The target was a ChrR-like cupin domain-containing protein from Planctomycetota, and the sequence shown may be one domain of it. The binding site combined strands and loops near its N-terminus with a loop near its C-terminus.

Target sequence: MYHLKLHAEKVAWAPLDFPGVSLRVLFTDPASGTMSVLTRMAPGASIPAHLHTKADETVYVLEGDFVEEGTSHGPGSFFAGKAGVPHGPHGTVGGCVVLTTFSAELDFVLV

The starting binder was a nanobody (VHH): QVQLVETGGGLVQAGGSLRLSCAASGNIDSLNLMGWYRQAPGKQRELVAAIDIRGETTYADSVQGRFTISRDNAKNAVYLQMNSLTPEDTAVYFCNALRIRSRGSLKIYEYWGQGTQVTVSS

Modelled complex:
């Protein structure tokens, strides 16, 4: 039996400090720090290049264009990153929604 | 530790109004999102309304035009004015809040109230 069932469209967007970036929080586990979120980036939004010290990350593009290392990636694109390894900046021209998972407590160490 | 304290539930006749209130206790800088969910017997919990720190609101289709969400940033409080109530609005209403810290470490804190019963009789 799944301990959590929800429809993502019934979860409100919560803004972050990065202009134009918002989250729908689908799942969190305080004990492990793991979480799954939808990330929305408005047209032209950017997240600076960074690393996460503890969390491995996956990204699945649901909508729009996700710009990574100068290349635009459309729906169905998938990325995996290891803790300690820099990535980004992340951008978008037309806006995007991605599913992002983190394996542990999340931080942002700018590079 | 933050606690959400809910008031304002009760029994009301169809067509009536109720105002739900929820205040966050504890030492807290800001809540990125506050809102109300509801759960009727045998149904999944659903979002009723939410309001972010900038005042942008979201409403479920079933309550649009009848319910109004507002917040008081000084009190870290959220309010739900419920007008034109029908028996289909009968549920336990839960206050919900998200605090998101993104400086240095990204941390997401989710808080839930204990719930308050709203019962709308015909």

All structures and binding effects described here were predicted by computation, and none was measured. Residues are numbered sequentially along each chain, and every swap is in the binder.

At the start, the binder's CDR1 and CDR2 loops lay against target A12, A14 and P15, while CDR3 reached target L16, D17, M35 and the loop from E105 to F108. This nanobody was the first working design, the best so far, from which each mutant was made and against which it was judged.

The first mutant, G104W in CDR3, left the modelled interface essentially unchanged and was not kept. Glycine had formed a backbone hydrogen bond with target F108, and tryptophan did the same, as such a bond needs no particular side chain. The large ring added no steady contact, and binder R54 slipped off target P15.

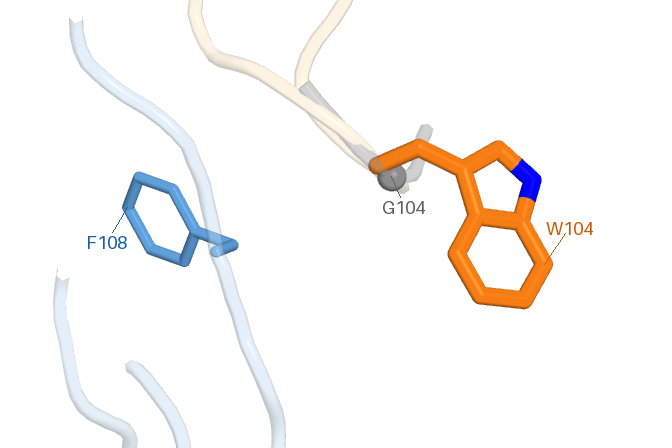
G104W beside target F108, with the old residue in gray, the new one in orange and the target in blue. Only one of the repeated predictions is pictured each time, with dashes for its possible hydrogen bonds; the text goes by what most predictions agree on, which may be fewer bonds.

With L33W in CDR1 and I100V and I108Y in CDR3, the modelled interface deteriorated sharply. Binder L33 had rested on target A12 and A14, I100 on target L16, and I108 on target M35. The mutant could not be placed reliably, so although resizing these hydrophobic side chains may have spoiled the fit, no single swap could be blamed.

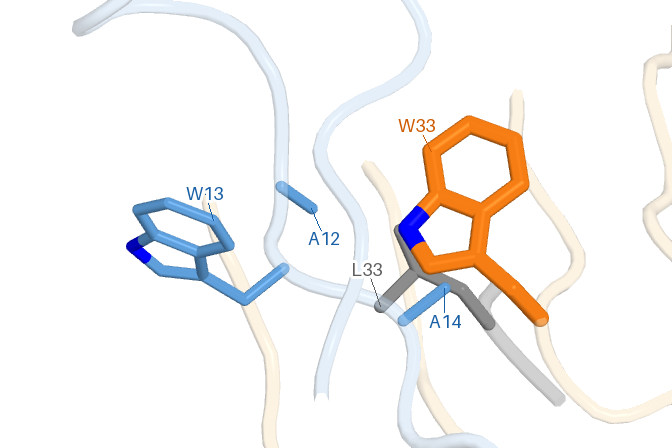
L33W with target A12, W13 and A14.

The CDR3 swaps I100H, G104R and I108P also made the modelled interface deteriorate. They replaced the isoleucines covering target L16 and M35 and the glycine bonded to target F108. Proline restricts a backbone and could have reshaped the loop, but the pose was again too uncertain to show a cause.

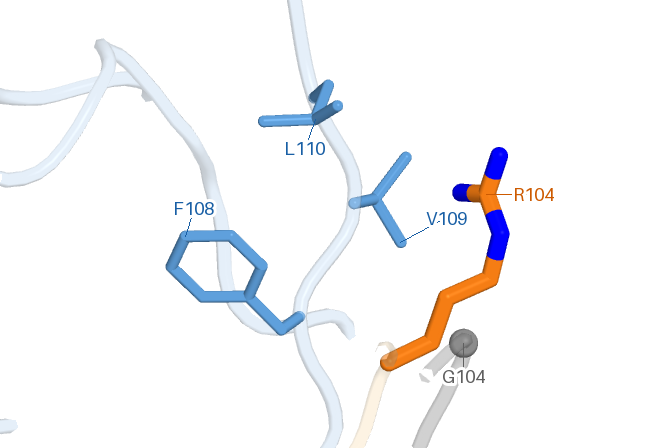
G104R with target F108, V109 and L110.

T58E, in CDR2, improved the modelled interface greatly. Threonine had made no lasting contact, whereas the longer glutamate hydrogen-bonded to the backbone of target W13. The framework also engaged, with binder Y37 meeting target V11 and A12 and binder Q44 meeting target L6. Binder N32 and R54 released target P15, and binder L33 left target A12, suggesting that the whole nanobody had settled differently. This mutant became the working design.

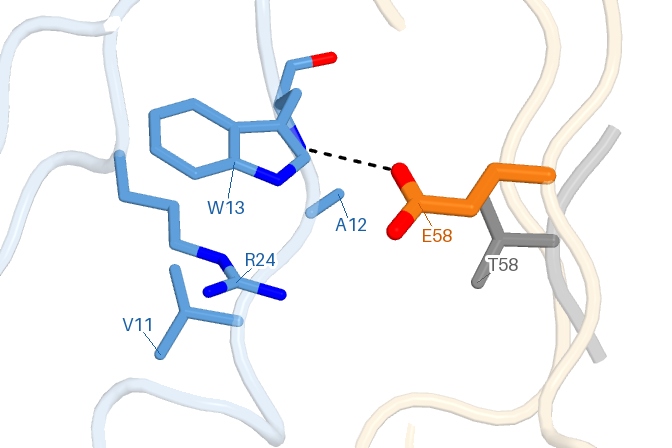
T58E with target V11, A12, W13 and R24.

When R54Y in CDR2 was combined with S102Q and L106F in CDR3, the modelled interface improved. Tyrosine lay against target P15, a common pairing of aromatic ring and proline. Where serine had hydrogen-bonded to target D17, glutamine bonded to that residue's backbone and lay along both it and target L16. Phenylalanine kept leucine's contacts with target L16, L106 and F108, extended to target L23 and M35, and formed a backbone bond with target L106.

Elsewhere, binder E58 gained a salt bridge to target R24, and binder N32 and L33 recovered their lost contacts. Fuller coverage of the hydrophobic patch plausibly helped, though the credit could not be divided. All three swaps were carried forward.

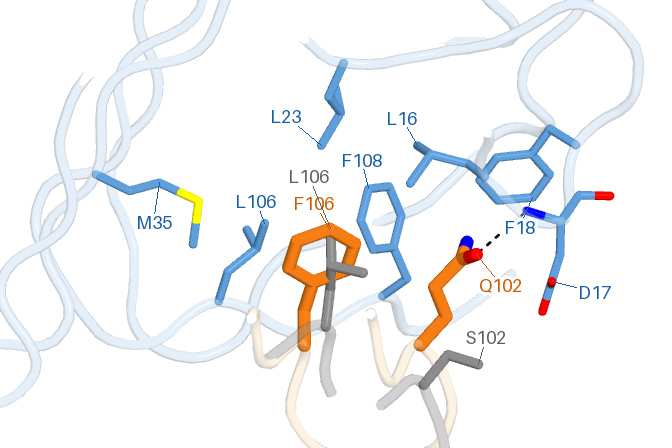
L106F and S102Q with target L16, D17, L23, M35, L106 and F108.

The CDR3 swap K107H made no appreciable difference to the modelled interface, and lysine stayed. Histidine gave up the salt bridge to target E105, and binder L33 lost touch with target A12. The bridge apparently contributed little, as often happens when water competes for both charges.

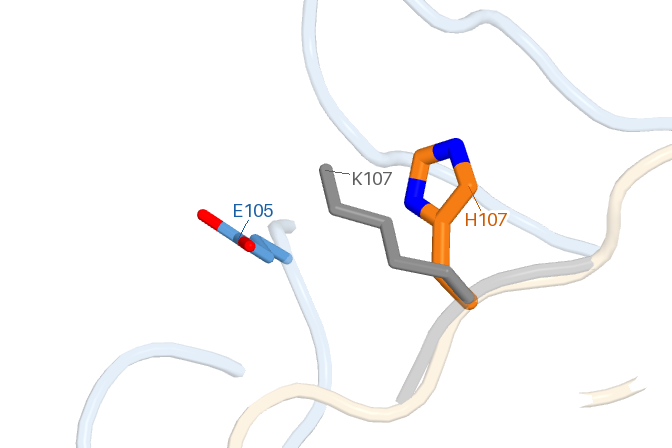
K107H beside target E105.

On shortening an acidic CDR2 side chain with E58D, the modelled interface deteriorated. Glutamate had reached both the backbone of target W13 and the charge of target R24, but aspartate only grazed target A12 and W13. Since this lone swap preserved the charge and removed just one methylene group, reach was the likely requirement.

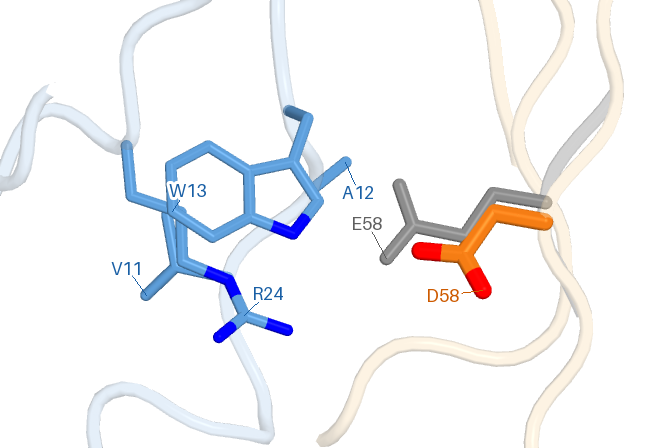
E58D with target V11, A12, W13 and R24.

Q102G and G104Y, both in CDR3, together caused the modelled interface to deteriorate. Tyrosine turned a slight contact into a backbone bond with target F108 and also leaned on target L110. Glycine at 102, however, abandoned target L16 and D17, while binder N32, L33 and Y54 lost contacts at target A12 or P15. The losses seemed to outweigh the gains.

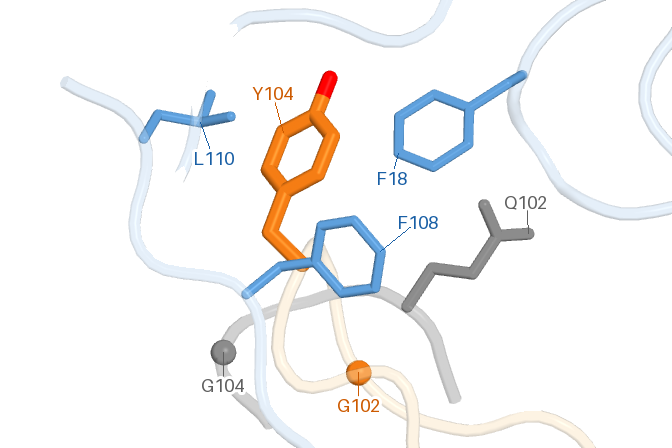
G104Y and Q102G with target F18, F108 and L110, the old binder overlaid on the new pose.

F106E in CDR3 led to a deterioration of the modelled interface. Of the hydrophobic patch that phenylalanine had covered, glutamate touched only target F108. The backbone bond to target L106 disappeared, as did the bridge from binder K107 to target E105. A carboxylate is costly to bury among nonpolar side chains, which probably explained the retreat.

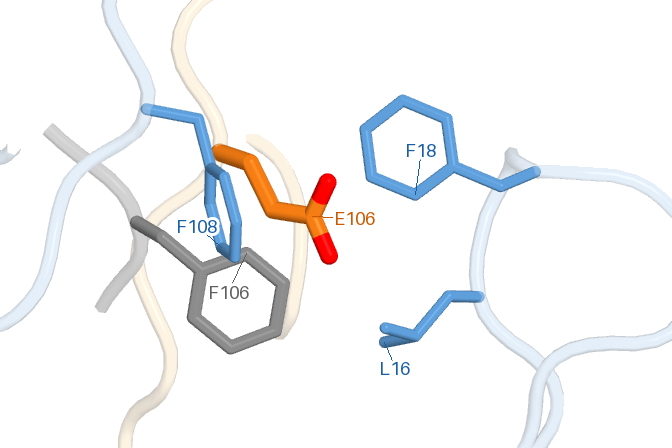
F106E with target L16, F18 and F108, the old binder overlaid on the new pose.

In the mutant pairing E58D with the CDR3 swap S105T, the modelled interface deteriorated. Aspartate held neither target W13 nor R24, and threonine rested against target E105 where serine had hydrogen-bonded to it. E58D had already been harmful alone, so this result said little about threonine.

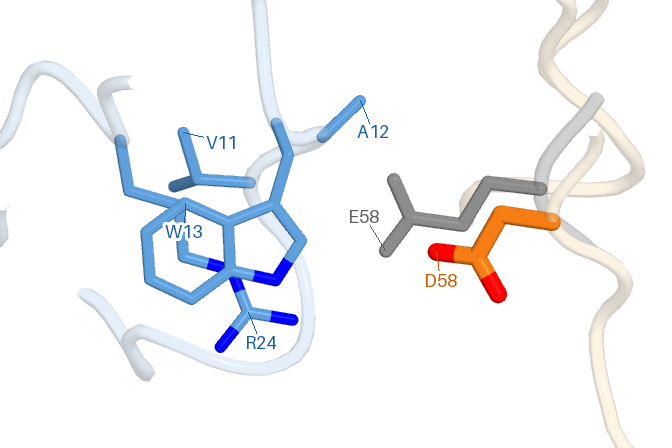
E58D near target V11, A12, W13 and R24.

Combining D29S in CDR1 with E58D and Q102Y made the modelled interface deteriorate severely. Binder position 29 had no steady contact before or after, and tyrosine preserved glutamine's contacts with target L16 and D17. Aspartate again forfeited glutamate's bonds, while binder F106 came away from target L16 and F108. The bulky tyrosine may have disturbed that neighboring packing, although its effect was not isolated.

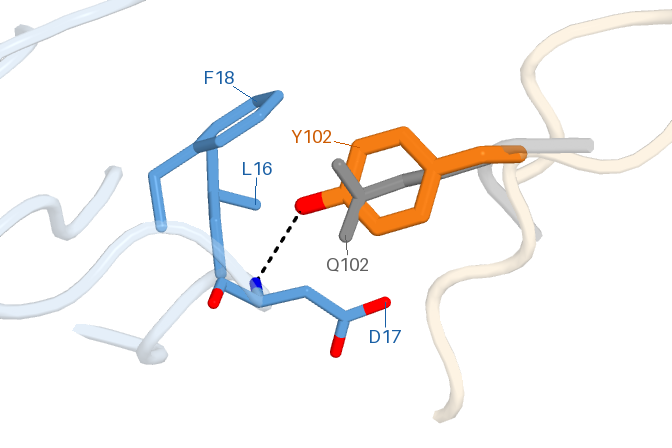
Q102Y with target L16, D17 and F18.

With I53K in CDR2 and S105I in CDR3, the modelled interface improved. Isoleucine at 53 had only brushed target P15, whereas the long, positive lysine formed a salt bridge with target D17. At 105, isoleucine exchanged serine's hydrogen bond to target E105 for packing, and binder K107 lost its bridge to the same residue. The new charge pair was a plausible source of the gain, but the swaps were tested only together. Both entered the working design.

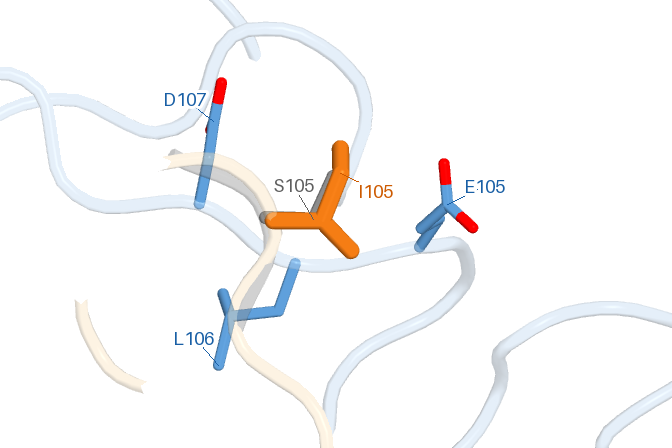
S105I with target E105, L106 and D107.

The CDR3 mutant carrying G104D, F106Y and I108R showed a large deterioration of the modelled interface. Aspartate lost glycine's faint contacts, and binder I105 left target E105. Tyrosine lay against target E105 and L106, away from the rest of the hydrophobic patch, while arginine still touched target V25 as isoleucine had. Adding charges and a hydroxyl around a nonpolar surface probably disfavored its burial.

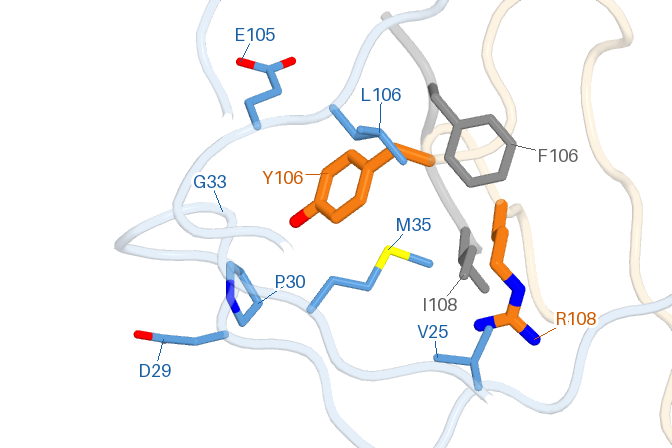
F106Y and I108R with target V25, M35, E105 and L106.

When F106Y came with G104A instead, the modelled interface deteriorated, though less steeply. Alanine, like glycine, hardly met the target. Tyrosine kept the backbone bond to target L106 and touched target D107, but lost target L16, L23, M35 and F108, suggesting that its hydroxyl did not suit the patch. A new salt bridge from binder E46 to target K10 did not compensate.

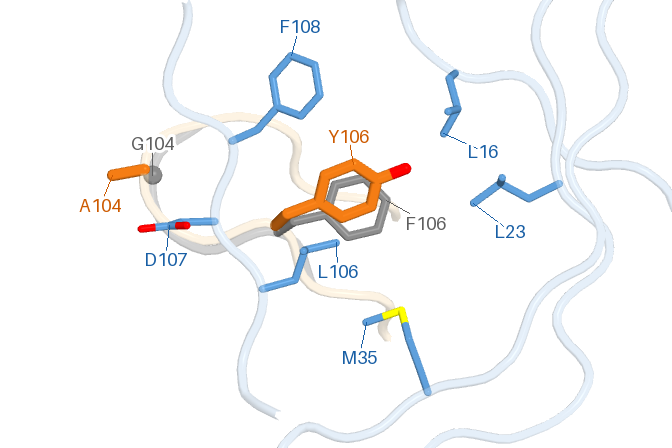
F106Y and G104A with target L16, L23, M35, L106, D107 and F108.

E58L, joined by L98Y and Q102V in CDR3, made the modelled interface deteriorate. Leucine touched target A12 but could not reproduce glutamate's polar bonds, and tyrosine at 98 found no steady partner. Valine nestled against target L16, F18 and F108 without glutamine's bond to target D17. Despite gains elsewhere, including a bridge from binder E56 to target R40, the framework lost contacts with target K10 and A12. Extra packing seemed a poor substitute for hydrogen bonds here.

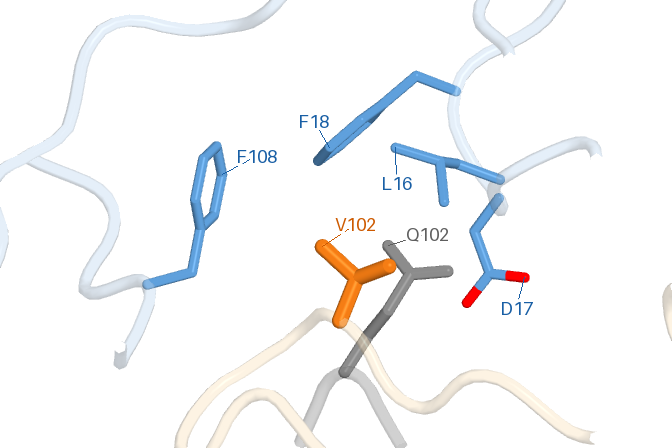
Q102V with target L16, D17, F18 and F108.

After the CDR3 swaps L98Y, F106I and I108V, the modelled interface deteriorated. Tyrosine now lay against target V25, valine touched target V25 and M35, and binder E46 bridged to target K10. Isoleucine at 106 retained target L106 and F108 but fell short of target L16, L23 and M35. Being hydrophobic was apparently not enough at this position without the span of a ring.

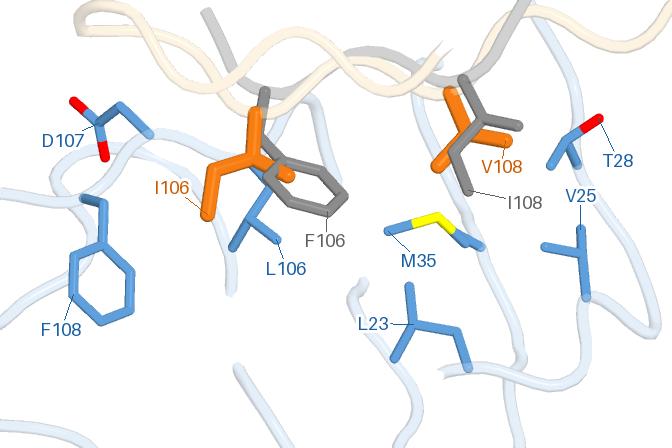
F106I and I108V with target L23, V25, M35, L106 and F108.

Pairing L98N with F106Y caused the modelled interface to deteriorate as well. Binder position 98 was marginal to the interface with either side chain. Tyrosine held target L16 and L106 but lost target L23, M35 and F108. F106Y was never tested alone, yet its repeated loss of packing pointed to the hydroxyl as a liability.

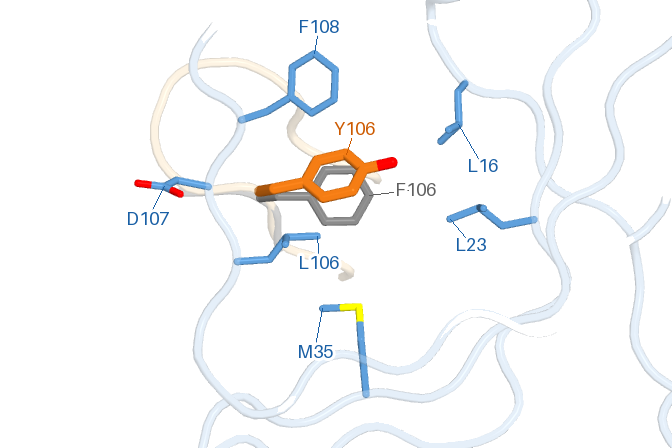
F106Y with target L16, L23, M35, L106, D107 and F108.

With A50V in CDR2 and Q102M and I108V in CDR3, the modelled interface deteriorated. Valine at 50 pressed more closely on target A12, while valine at 108 nearly lost target V25. Methionine lay along target L16, D17 and F18 but lacked glutamine's hydrogen bond. Binder N32 and Y54 gained contacts, but the framework lost its hydrogen bonds to target K10 and A12, perhaps because the larger residue at 50 held it away.

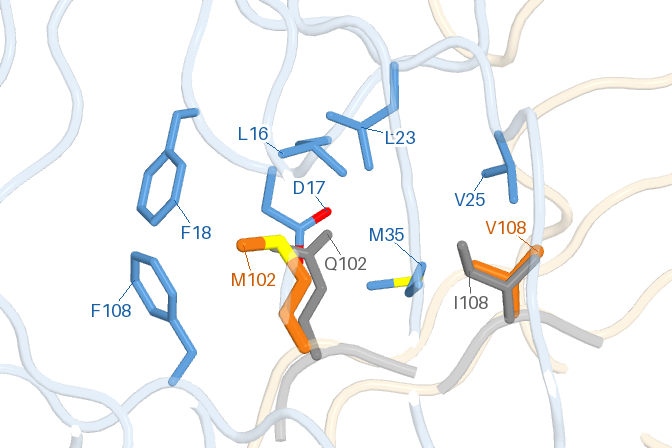
Q102M and I108V with target L16, D17, F18, V25 and M35.

The best design overall carried I53K, R54Y, T58E, S102Q, S105I and L106F, and its confidently modelled interface was greatly improved over the start.

Its sequence was: QVQLVETGGGLVQAGGSLRLSCAASGNIDSLNLMGWYRQAPGKQRELVAAIDKYGETEYADSVQGRFTISRDNAKNAVYLQMNSLTPEDTAVYFCNALRIRQRGIFKIYEYWGQGTQVTVSS

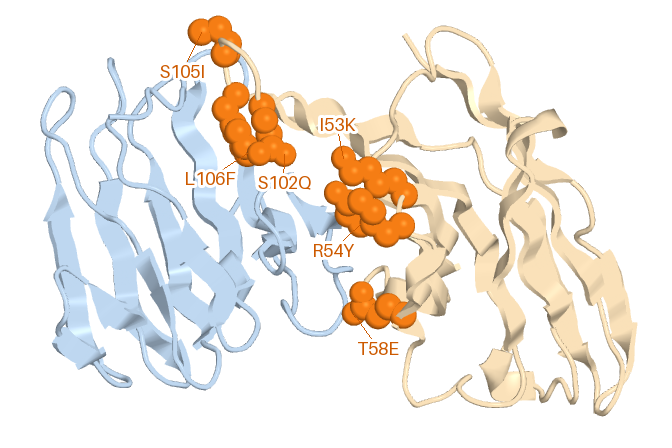
The whole final complex, with the target in pale blue, the binder in pale orange and the side chains that differ from the start as orange spheres.

Against this target, the predictions favored a hydrophobic center flanked by polar side chains long enough to reach their partners. At the center, binder F106 spread a nonpolar ring over target L16, L23, M35, L106 and F108, supported by binder I100 and I108. Binder position 58 was best served by glutamate, spanning the backbone of target W13 and the charge of target R24. Binder Q102 and K53 at target D17, Y54 on target P15 and I105 on target E105 were also favored, though only in combinations, and framework Y37 and L47 bonded to the target backbone at A12 and K10.

The predictions argued against shortening or neutralizing binder E58 and against a smaller, hydroxylated or charged side chain at 106. Less directly, they disfavored giving up the hydrogen bond at 102 or loosening the framework contacts. Extra bulk at binder position 104 and the salt bridge from 107 offered little predicted benefit.